A tyrosine on a helix of the flagellar protein FliJ from Bradymonadales offered a binder both an aromatic ring to lean against and a hydroxyl for hydrogen bonding. A helical minibinder of 65 residues was edited against this site, each mutant being compared with the best design so far, its parent. All structures and binding effects came from computer models of the interface, and none was measured.

Target: MIMTSEAYELQVLLELRQGEREQAEAVFAEAVGELEKVRRRVREVQGRWERVEAQRRQGAQTFDERARQKGMALVELQNIDRYLEGLRQLSDEAQQALSRVQEEEQRAQRQVHAAQRAMQGAISALKAVESHHEAWSDEQRTLSRRKAEAQMDEVATRLWREQQP

Starting binder: MTPRELLEKIEEAAEEGDLAEANLLFFELIDAIEEKRKAGDDDDAEEDEDIFRRAQRLILEALAA

Here is the predicted structure of the unmutated complex.
Amino acid sequence: MIMTSEAYELQVLLELRQGEREQAEAVFAEAVGELEKVRRRVREVQGRWERVEAQRRQGAQTFDERARQKGMALVELQNIDRYLEGLRQLSDEAQQALSRVQEEEQRAQRQVHAAQRAMQGAISALKAVESHHEAWSDEQRTLSRRKAEAQMDEVATRLWREQQP
Amino acid sequence: MTPRELLEKIEEAAEEGDLAEANLLFFELIDAIEEKRKAGDDDDAEEDEDIFRRAQRLILEALAA
Repeated sequence: MIMTSEAYELQVLLELRQGEREQAEAVFAEAVGELEKVRRRVREVQGRWERVEAQRRQGAQTFDERARQKGMALVELQNIDRYLEGLRQLSDEAQQALSRVQEEEQRAQRQVHAAQRAMQGAISALKAVESHHEAWSDEQRTLSRRKAEAQMDEVATRLWREQQP
Repeated sequence: MTPRELLEKIEEAAEEGDLAEANLLFFELIDAIEEKRKAGDDDDAEEDEDIFRRAQRLILEALAA
């Protein structure tokens, strides 16, 4: 198979598009992996927040039950309030941490969507070049067949002339 | 049960991850300290305040881990 200038240029373009597709697929796979890592962190942080919030609610409930029994000394109320305030502060901090990782998840999800669109574009661009390459190849076969047919006609014509009296 | 004994039980509950039990023991600790105060037993007041702070720290640190 002899490479013409057109064949070489089309082959170079085909290889370029193949590389771009492969790079886009790698970027997509990386984005999906990153999203999975962030989702694991979201679950971990959410579990921690839920544990802290459950403790805070149980503590508040225990305090309410004691307040309904009989009067409580001022020192007793102050000690309970210090404990519940500590729990509330931890719950607020855990909720802030959860909000931050949820924002990270949203960003990672947007990156997956962007990478998916880029991958689809690269696939479409490659298919377009592949179609042009096939059409070009089909045309070259047709031209080669016509050339061979014209050469055989010329040979036949020359042989006929050489046989004339 | 003495405040010191309650602190030990709170530590055990926190280490086992039984934070609901630790919460109940913490309120029992508050009761024990108040009963000593009502009885006029002020000799241990500084130690009891230290025990309260340690118990609180144990529970909050277990929740933060």

The binder's second helix ran along the target's Gln55, Gln58, Arg66, Glu76 and Ile80, and its third met Arg82 and a hydrophobic patch around Leu90. Both touched the tyrosine, Tyr83.

The first mutant, Phe26→Val/Phe27→Glu, pushed predicted binding downward. In the parent, Phe26 rested against the target's Tyr83, and Phe27 covered Gly59, Thr62, Phe63, Arg66, Ile80 and Tyr83. The mutant could not be placed reliably, but shrinking one ring and exchanging the other for a charge presumably sacrificed nonpolar packing.

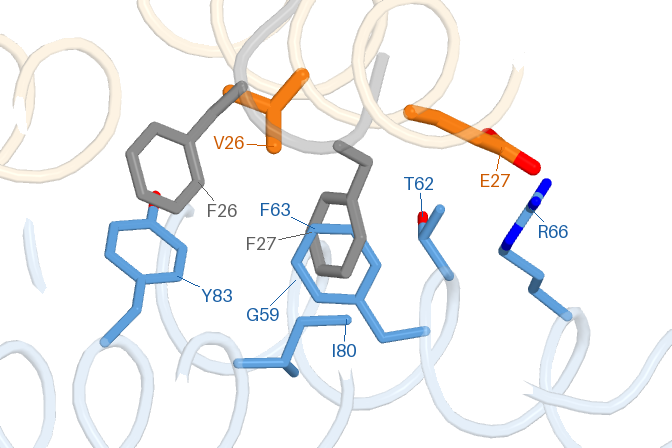
Phe26→Val/Phe27→Glu near Phe63, Ile80 and Tyr83, with old side chains gray, new ones orange and target residues blue. The close-ups each come from a single predicted structure, whose polar contacts are dashed; only those that persist from model to model count as bonds in the text.

The computed effect of Glu49→Asp/Leu63→Ala on binding was negative. Glu49 had formed a salt bridge with the target's Arg82, and Leu63 had nestled against Val52, Gln55 and Leu90. Both replacements were shorter and may have fallen short of these partners, though the mutant's position was uncertain.

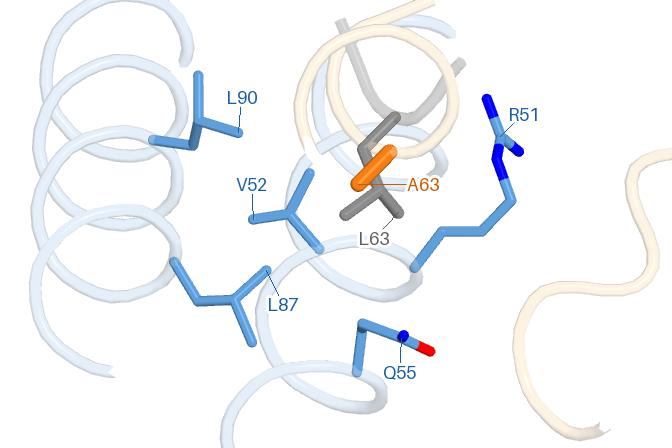
Leu63→Ala beside the target's Val52, Gln55 and Leu90.

Asn23→Leu/Gln56→Leu probably left the binder holding the target far less tightly, according to the prediction. Asn23 had hydrogen-bonded to the target's Tyr83, and Gln56 to the backbone of Arg82. Leucine side chains can make neither bond, and no dependable complex emerged.

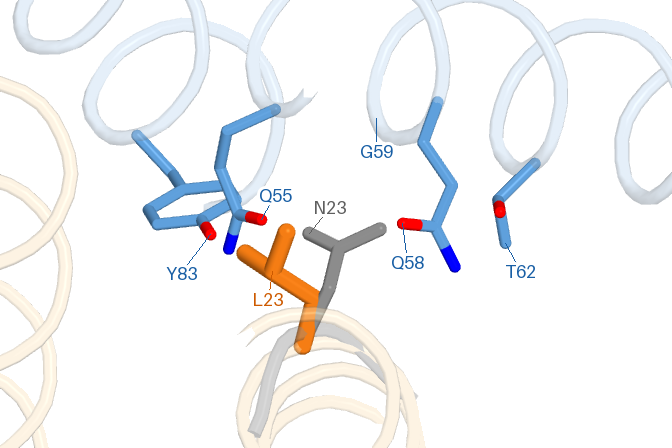
Asn23→Leu, laid onto the parent's pose, near the target's Gln55 and Tyr83.

Glu34→Arg/Glu49→Asp rendered the binder less potent in modelled binding. Glu34 had sat near the target's like-charged Glu76, so arginine might have seemed a natural partner. Any benefit was not apparent alongside the shortened acid facing Arg82, and the mutant had no trustworthy placement.

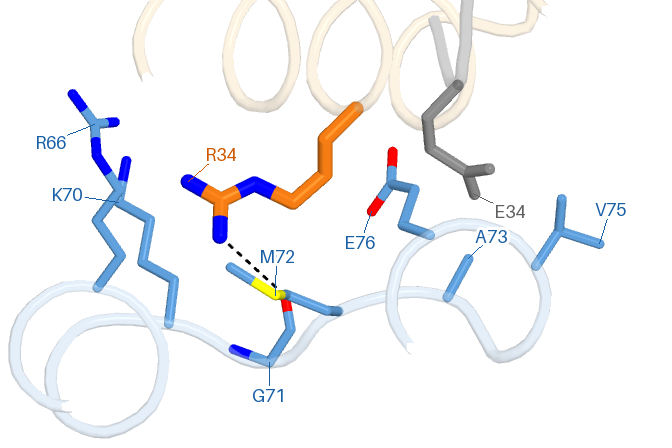
Glu34→Arg near the target's Met72, Ala73 and Glu76.

The model estimated that Gln56→Phe/Leu63→Phe diminished binding. Aromatic rings replaced the amide that bonded to the target's Arg82 backbone and the leucine that fitted against Val52 and Leu90. Crowding or the loss of that bond could have been responsible, but the mutant's contacts were unresolved.

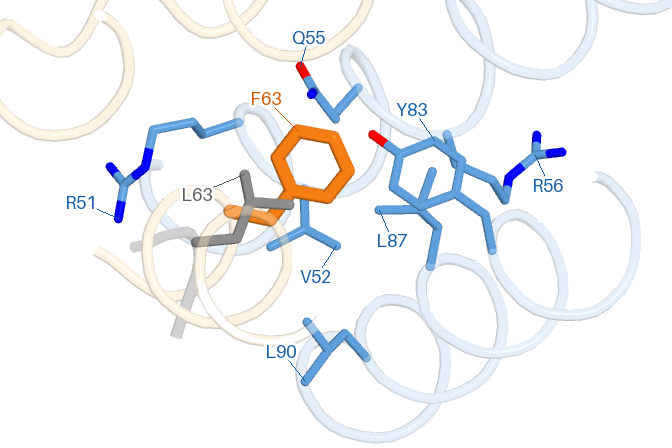
Leu63→Phe, laid onto the parent's pose, among the target's Val52, Leu87 and Leu90.

Ile30→Tyr/Phe52→Pro left predicted binding basically where it was. Tyr30 kept isoleucine's contacts with the target's Glu76 and Ile80 and added Asn79, while Pro52 only grazed Asn79 and gave up Arg82. The Glu49 salt bridge vanished, but the binder's Asp31 and Glu34 also ceased to lie near Glu76, so gains and losses may have cancelled.

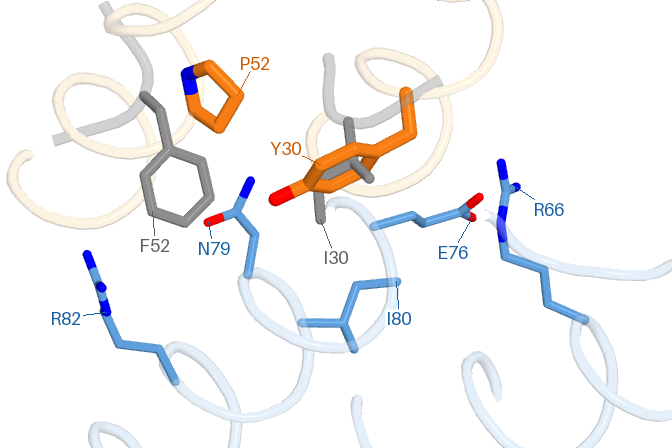
Ile30→Tyr/Phe52→Pro near the target's Glu76, Asn79, Ile80 and Arg82.

The computed effect of Leu19→Pro/Glu28→Asp was positive. Pro19 lay against the target's Gln55, where leucine had made a backbone hydrogen bond, and Asp28 formed a salt bridge with Arg66 that the glutamate had lacked. The binder's Asn23 also gained a bond to the backbone of Gln55. Either edit could have been responsible, and the pair became the parent.

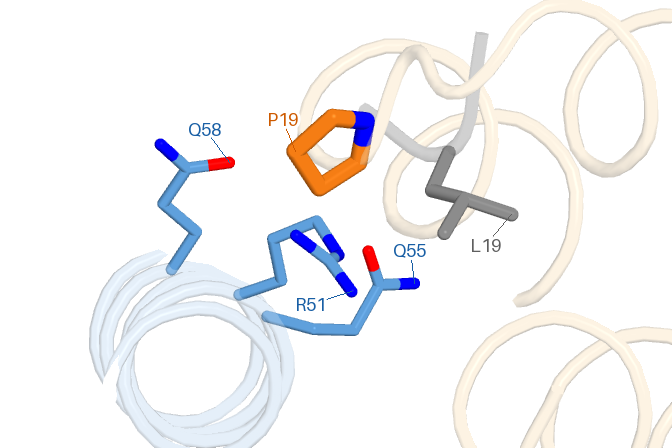
Leu19→Pro near the target's Arg51, Gln55 and Gln58.

Asn23→Met/Phe52→Leu was expected to leave the binder attached far less tightly. Methionine could not reproduce Asn23's hydrogen bonds to the target's Gln55 and Tyr83, and leucine offered Asn79 and Arg82 less surface than phenylalanine. No convincing arrangement was found. Since proline had been tolerated at 52, suspicion fell mainly on position 23.

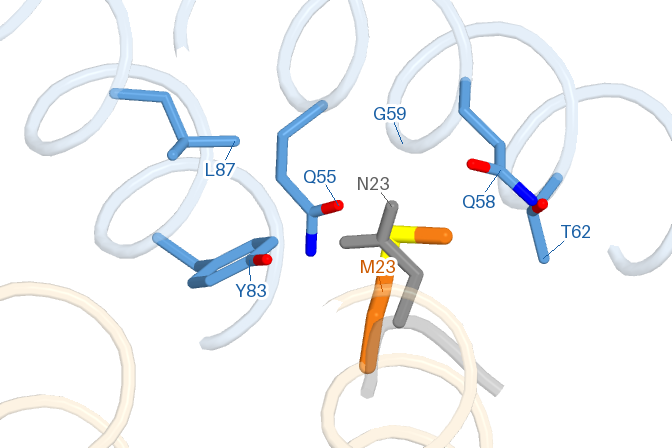
Asn23→Met near the target's Gln55, Gly59 and Tyr83.

Asn23→Asp/Glu49→Met rendered the binder far less potent in the prediction. Aspartate kept asparagine's shape but lacked the donor for a bond to the target's Gln55 backbone, and methionine removed the charge paired with Arg82. With no reliable complex, the two possible costs could not be separated.

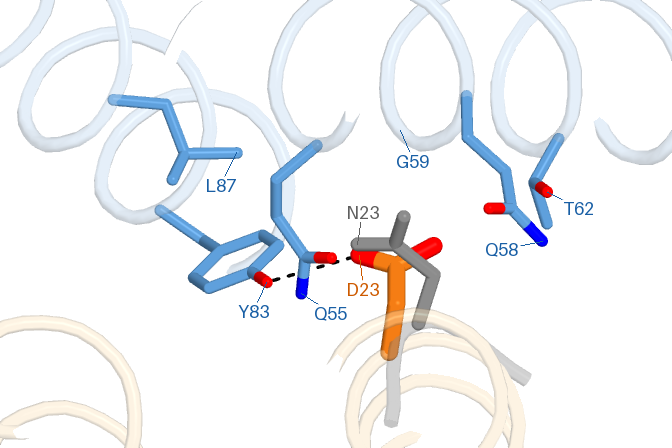
Asn23→Asp near the target's Gln55, Thr62 and Tyr83.

By the model's estimate, Ala20→Phe/Leu63→Val greatly diminished binding. Ala20 had come close enough to the target's Gln58 for a backbone hydrogen bond, perhaps leaving little room for a ring. Valine had less reach than leucine toward Val52 and Leu90. Where this mutant would sit remained unclear.

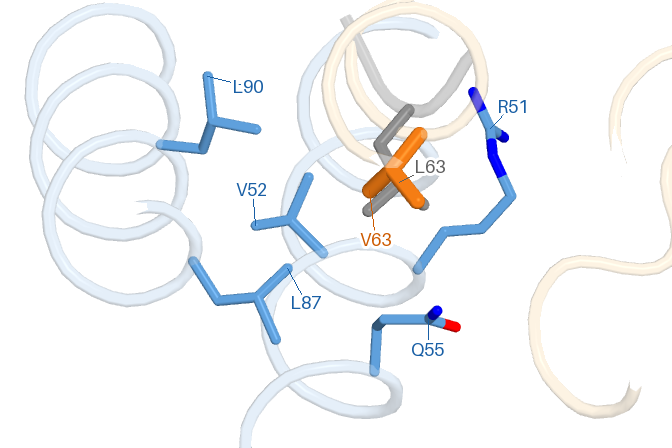
Leu63→Val near the target's Val52, Gln55 and Leu90.

Asn23→Glu/Ile30→Val pushed predicted binding upward. Glu23 hydrogen-bonded to the target's Gln55, Tyr83 and Gly59 backbone, and lay against Gln55 and Tyr83, plausibly because it reached farther than asparagine or aspartate. Val30 retained Glu76 and Ile80 but let go of Asn79. Although the binder's Pro19, Ala20 and Phe27 each gave up some contact, both edits were carried forward.

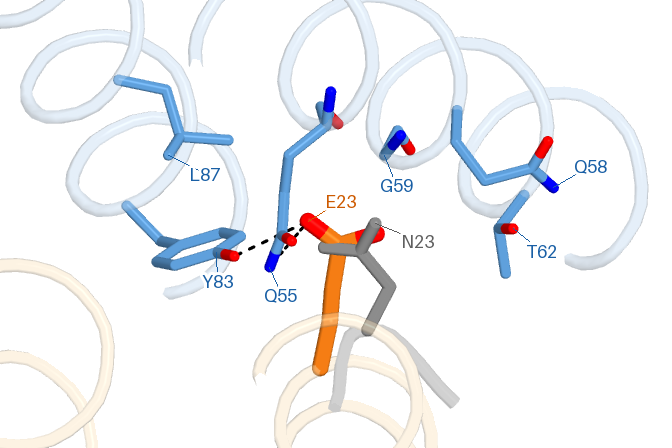
Asn23→Glu among the target's Gln55, Gly59 and Tyr83.

The modelled effect of Val30→Thr/Ala65→Gly was neutral. Threonine preserved valine's packing against the target's Glu76 and Ile80 and added a hydrogen bond to Glu76, while glycine lost only glancing contacts with Arg48 and Arg51. The new bond may merely have repaid the cost of stripping water from a hydroxyl. The parent was retained.

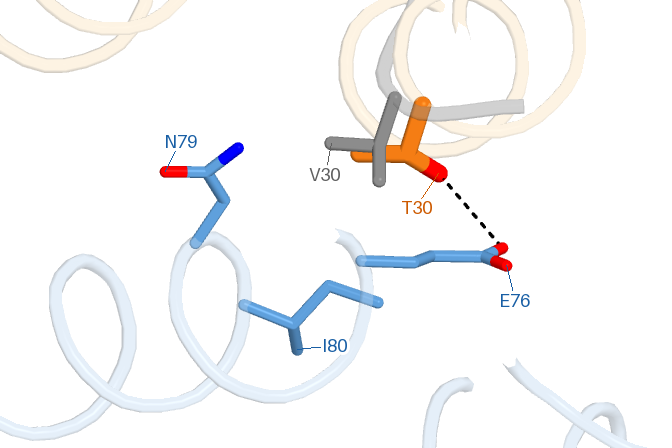
Val30→Thr beside the target's Glu76, Asn79 and Ile80.

Glu23→Phe/Glu34→Lys probably left the binder far more loosely bound, as computed. Phenylalanine could not maintain the hydrogen bonds to the target's Gln55, Gly59 and Tyr83. Lysine reversed the charge next to Ala73 and Glu76, but any attraction there did not secure a credible complex.

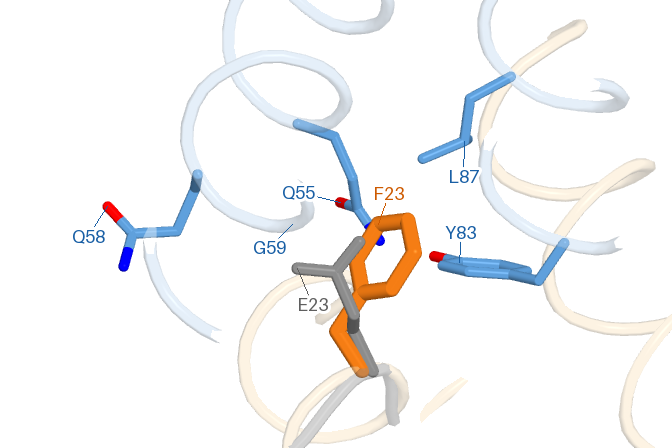
Glu23→Phe, laid onto the parent's pose, near the target's Gln55 and Tyr83.

Leu24→Asp/Asp48→Tyr rendered the binder more potent in predicted binding and became the parent. Neither new residue touched the target steadily, and Leu24 had only brushed Thr62 and Arg66, so their own contacts did not explain the gain. Elsewhere, the binder's Phe26 reached Ile80, Glu34 reached Met72, and Arg37 formed a salt bridge with Glu76. Phe27 lost Phe63, and the bridges from Asp28 to Arg66 and Asp31 to Lys70 disappeared, suggesting that the helix had shifted.

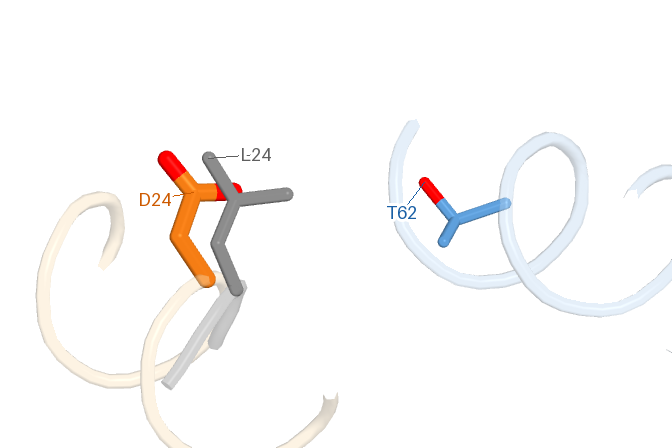
Leu24→Asp near the target's Thr62.

The model estimated that Phe52→Ile/Gln56→Ser left binding about the same. Ile52 kept the target's Asn79 but lost Glu76, and Ser56 kept Tyr83 but lost Arg82. The extra reach of the larger side chains apparently contributed little.

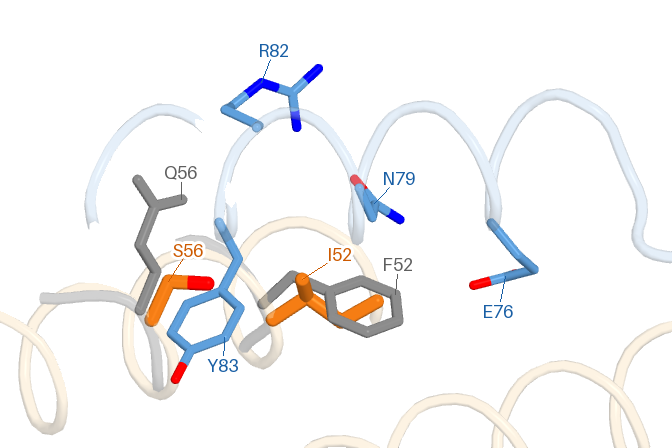
Phe52→Ile/Gln56→Ser near the target's Glu76, Asn79, Arg82 and Tyr83.

Glu23→Gln/Lys38→Ser moved predicted binding essentially nowhere. Glutamine preserved the hydrogen bonds to the target's Gln55 and Tyr83, exchanging the Gly59 backbone for that of Gln55. Lys38 had only skimmed Gly71, and serine made no lasting contact. Reach and hydrogen bonding at 23 thus seemed to matter more than charge.

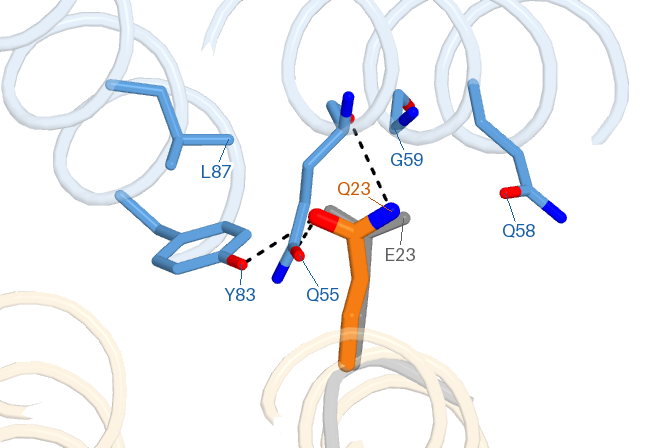
Glu23→Gln among the target's Gln55, Gly59 and Tyr83.

The computed effect of Glu23→Tyr/Ala64→Ile was strongly negative. Ala64 had scarcely met the target's Leu90, whereas Glu23 was closely engaged with Gln55, Gly59 and Tyr83. Tyrosine can form hydrogen bonds, but its rigid ring probably held the hydroxyl out of position. The mutant could not be placed with confidence.

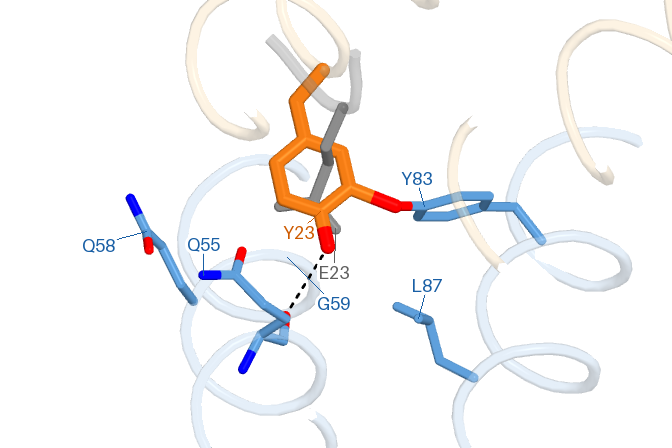
Glu23→Tyr near the target's Gln55, Gly59 and Tyr83.

Asp28→Leu/Glu34→Ala was expected to leave the binder holding on about as tightly. Leu28 brushed the target's Arg66, where aspartate no longer had a steady partner, and Ala34 touched Glu76 instead of Met72. The binder's Arg37 lost its salt bridge and Phe26 its contact with Ile80, suggesting that neither was indispensable.

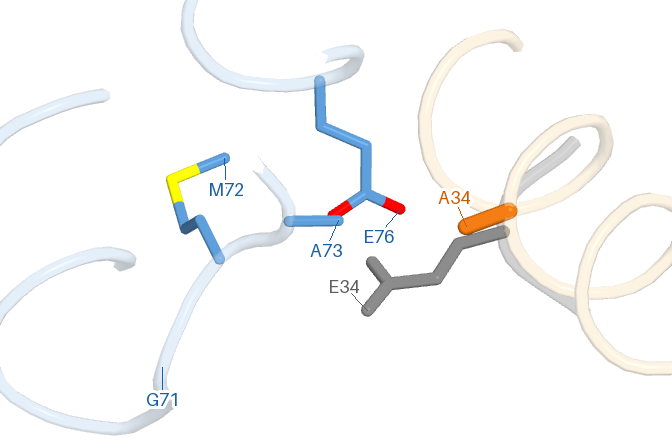
Glu34→Ala near the target's Met72, Ala73 and Glu76.

The best design overall therefore carried Leu19→Pro/Asn23→Glu/Leu24→Asp/Glu28→Asp/Ile30→Val/Asp48→Tyr. It was predicted to bind far better than the starting design, with a confidently modelled interface.

Final binder: MTPRELLEKIEEAAEEGDPAEAEDLFFDLVDAIEEKRKAGDDDDAEEYEDIFRRAQRLILEALAA

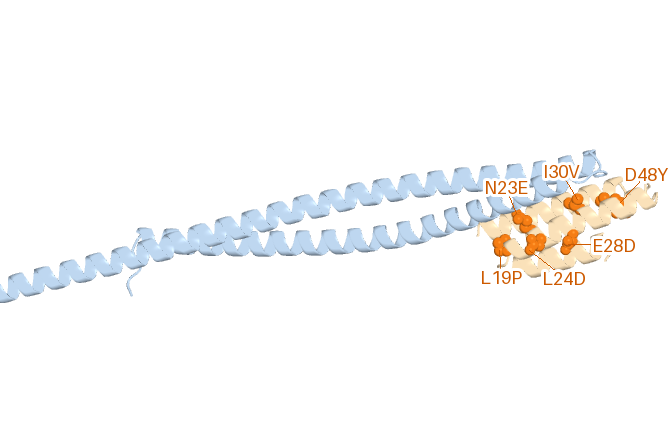
The final complex, with the target pale blue, the binder pale orange and side chains that differ from the start as orange spheres.

Although edits always came in pairs, the predictions most clearly favored glutamate or glutamine at binder position 23, hydrogen-bonding to the target's Gln55 and Tyr83. Asparagine was workable, whereas aspartate, leucine, methionine and aromatic rings appeared there only in mutants predicted to be far weaker. They also favored keeping Phe26 and Phe27 over the target's Ile80 and its neighbors, and Leu63 against Val52, where both smaller and larger replacements accompanied losses. The binder's Ile59 and Leu60 supplied further nonpolar contact with Tyr83, Leu87 and Leu90, and Asp31 paired with Arg66, but these went untested.

Around that core, the predictions favored retaining Glu49 opposite the target's Arg82, though its salt bridge was once lost without net cost. Binder positions 30 and 52 accepted varied shapes, and 56 suited a polar side chain, glutamine or serine. Bulk at 20 or 56 and positive charge at 34 occurred only in mutants predicted to be weaker, and were best avoided on this evidence.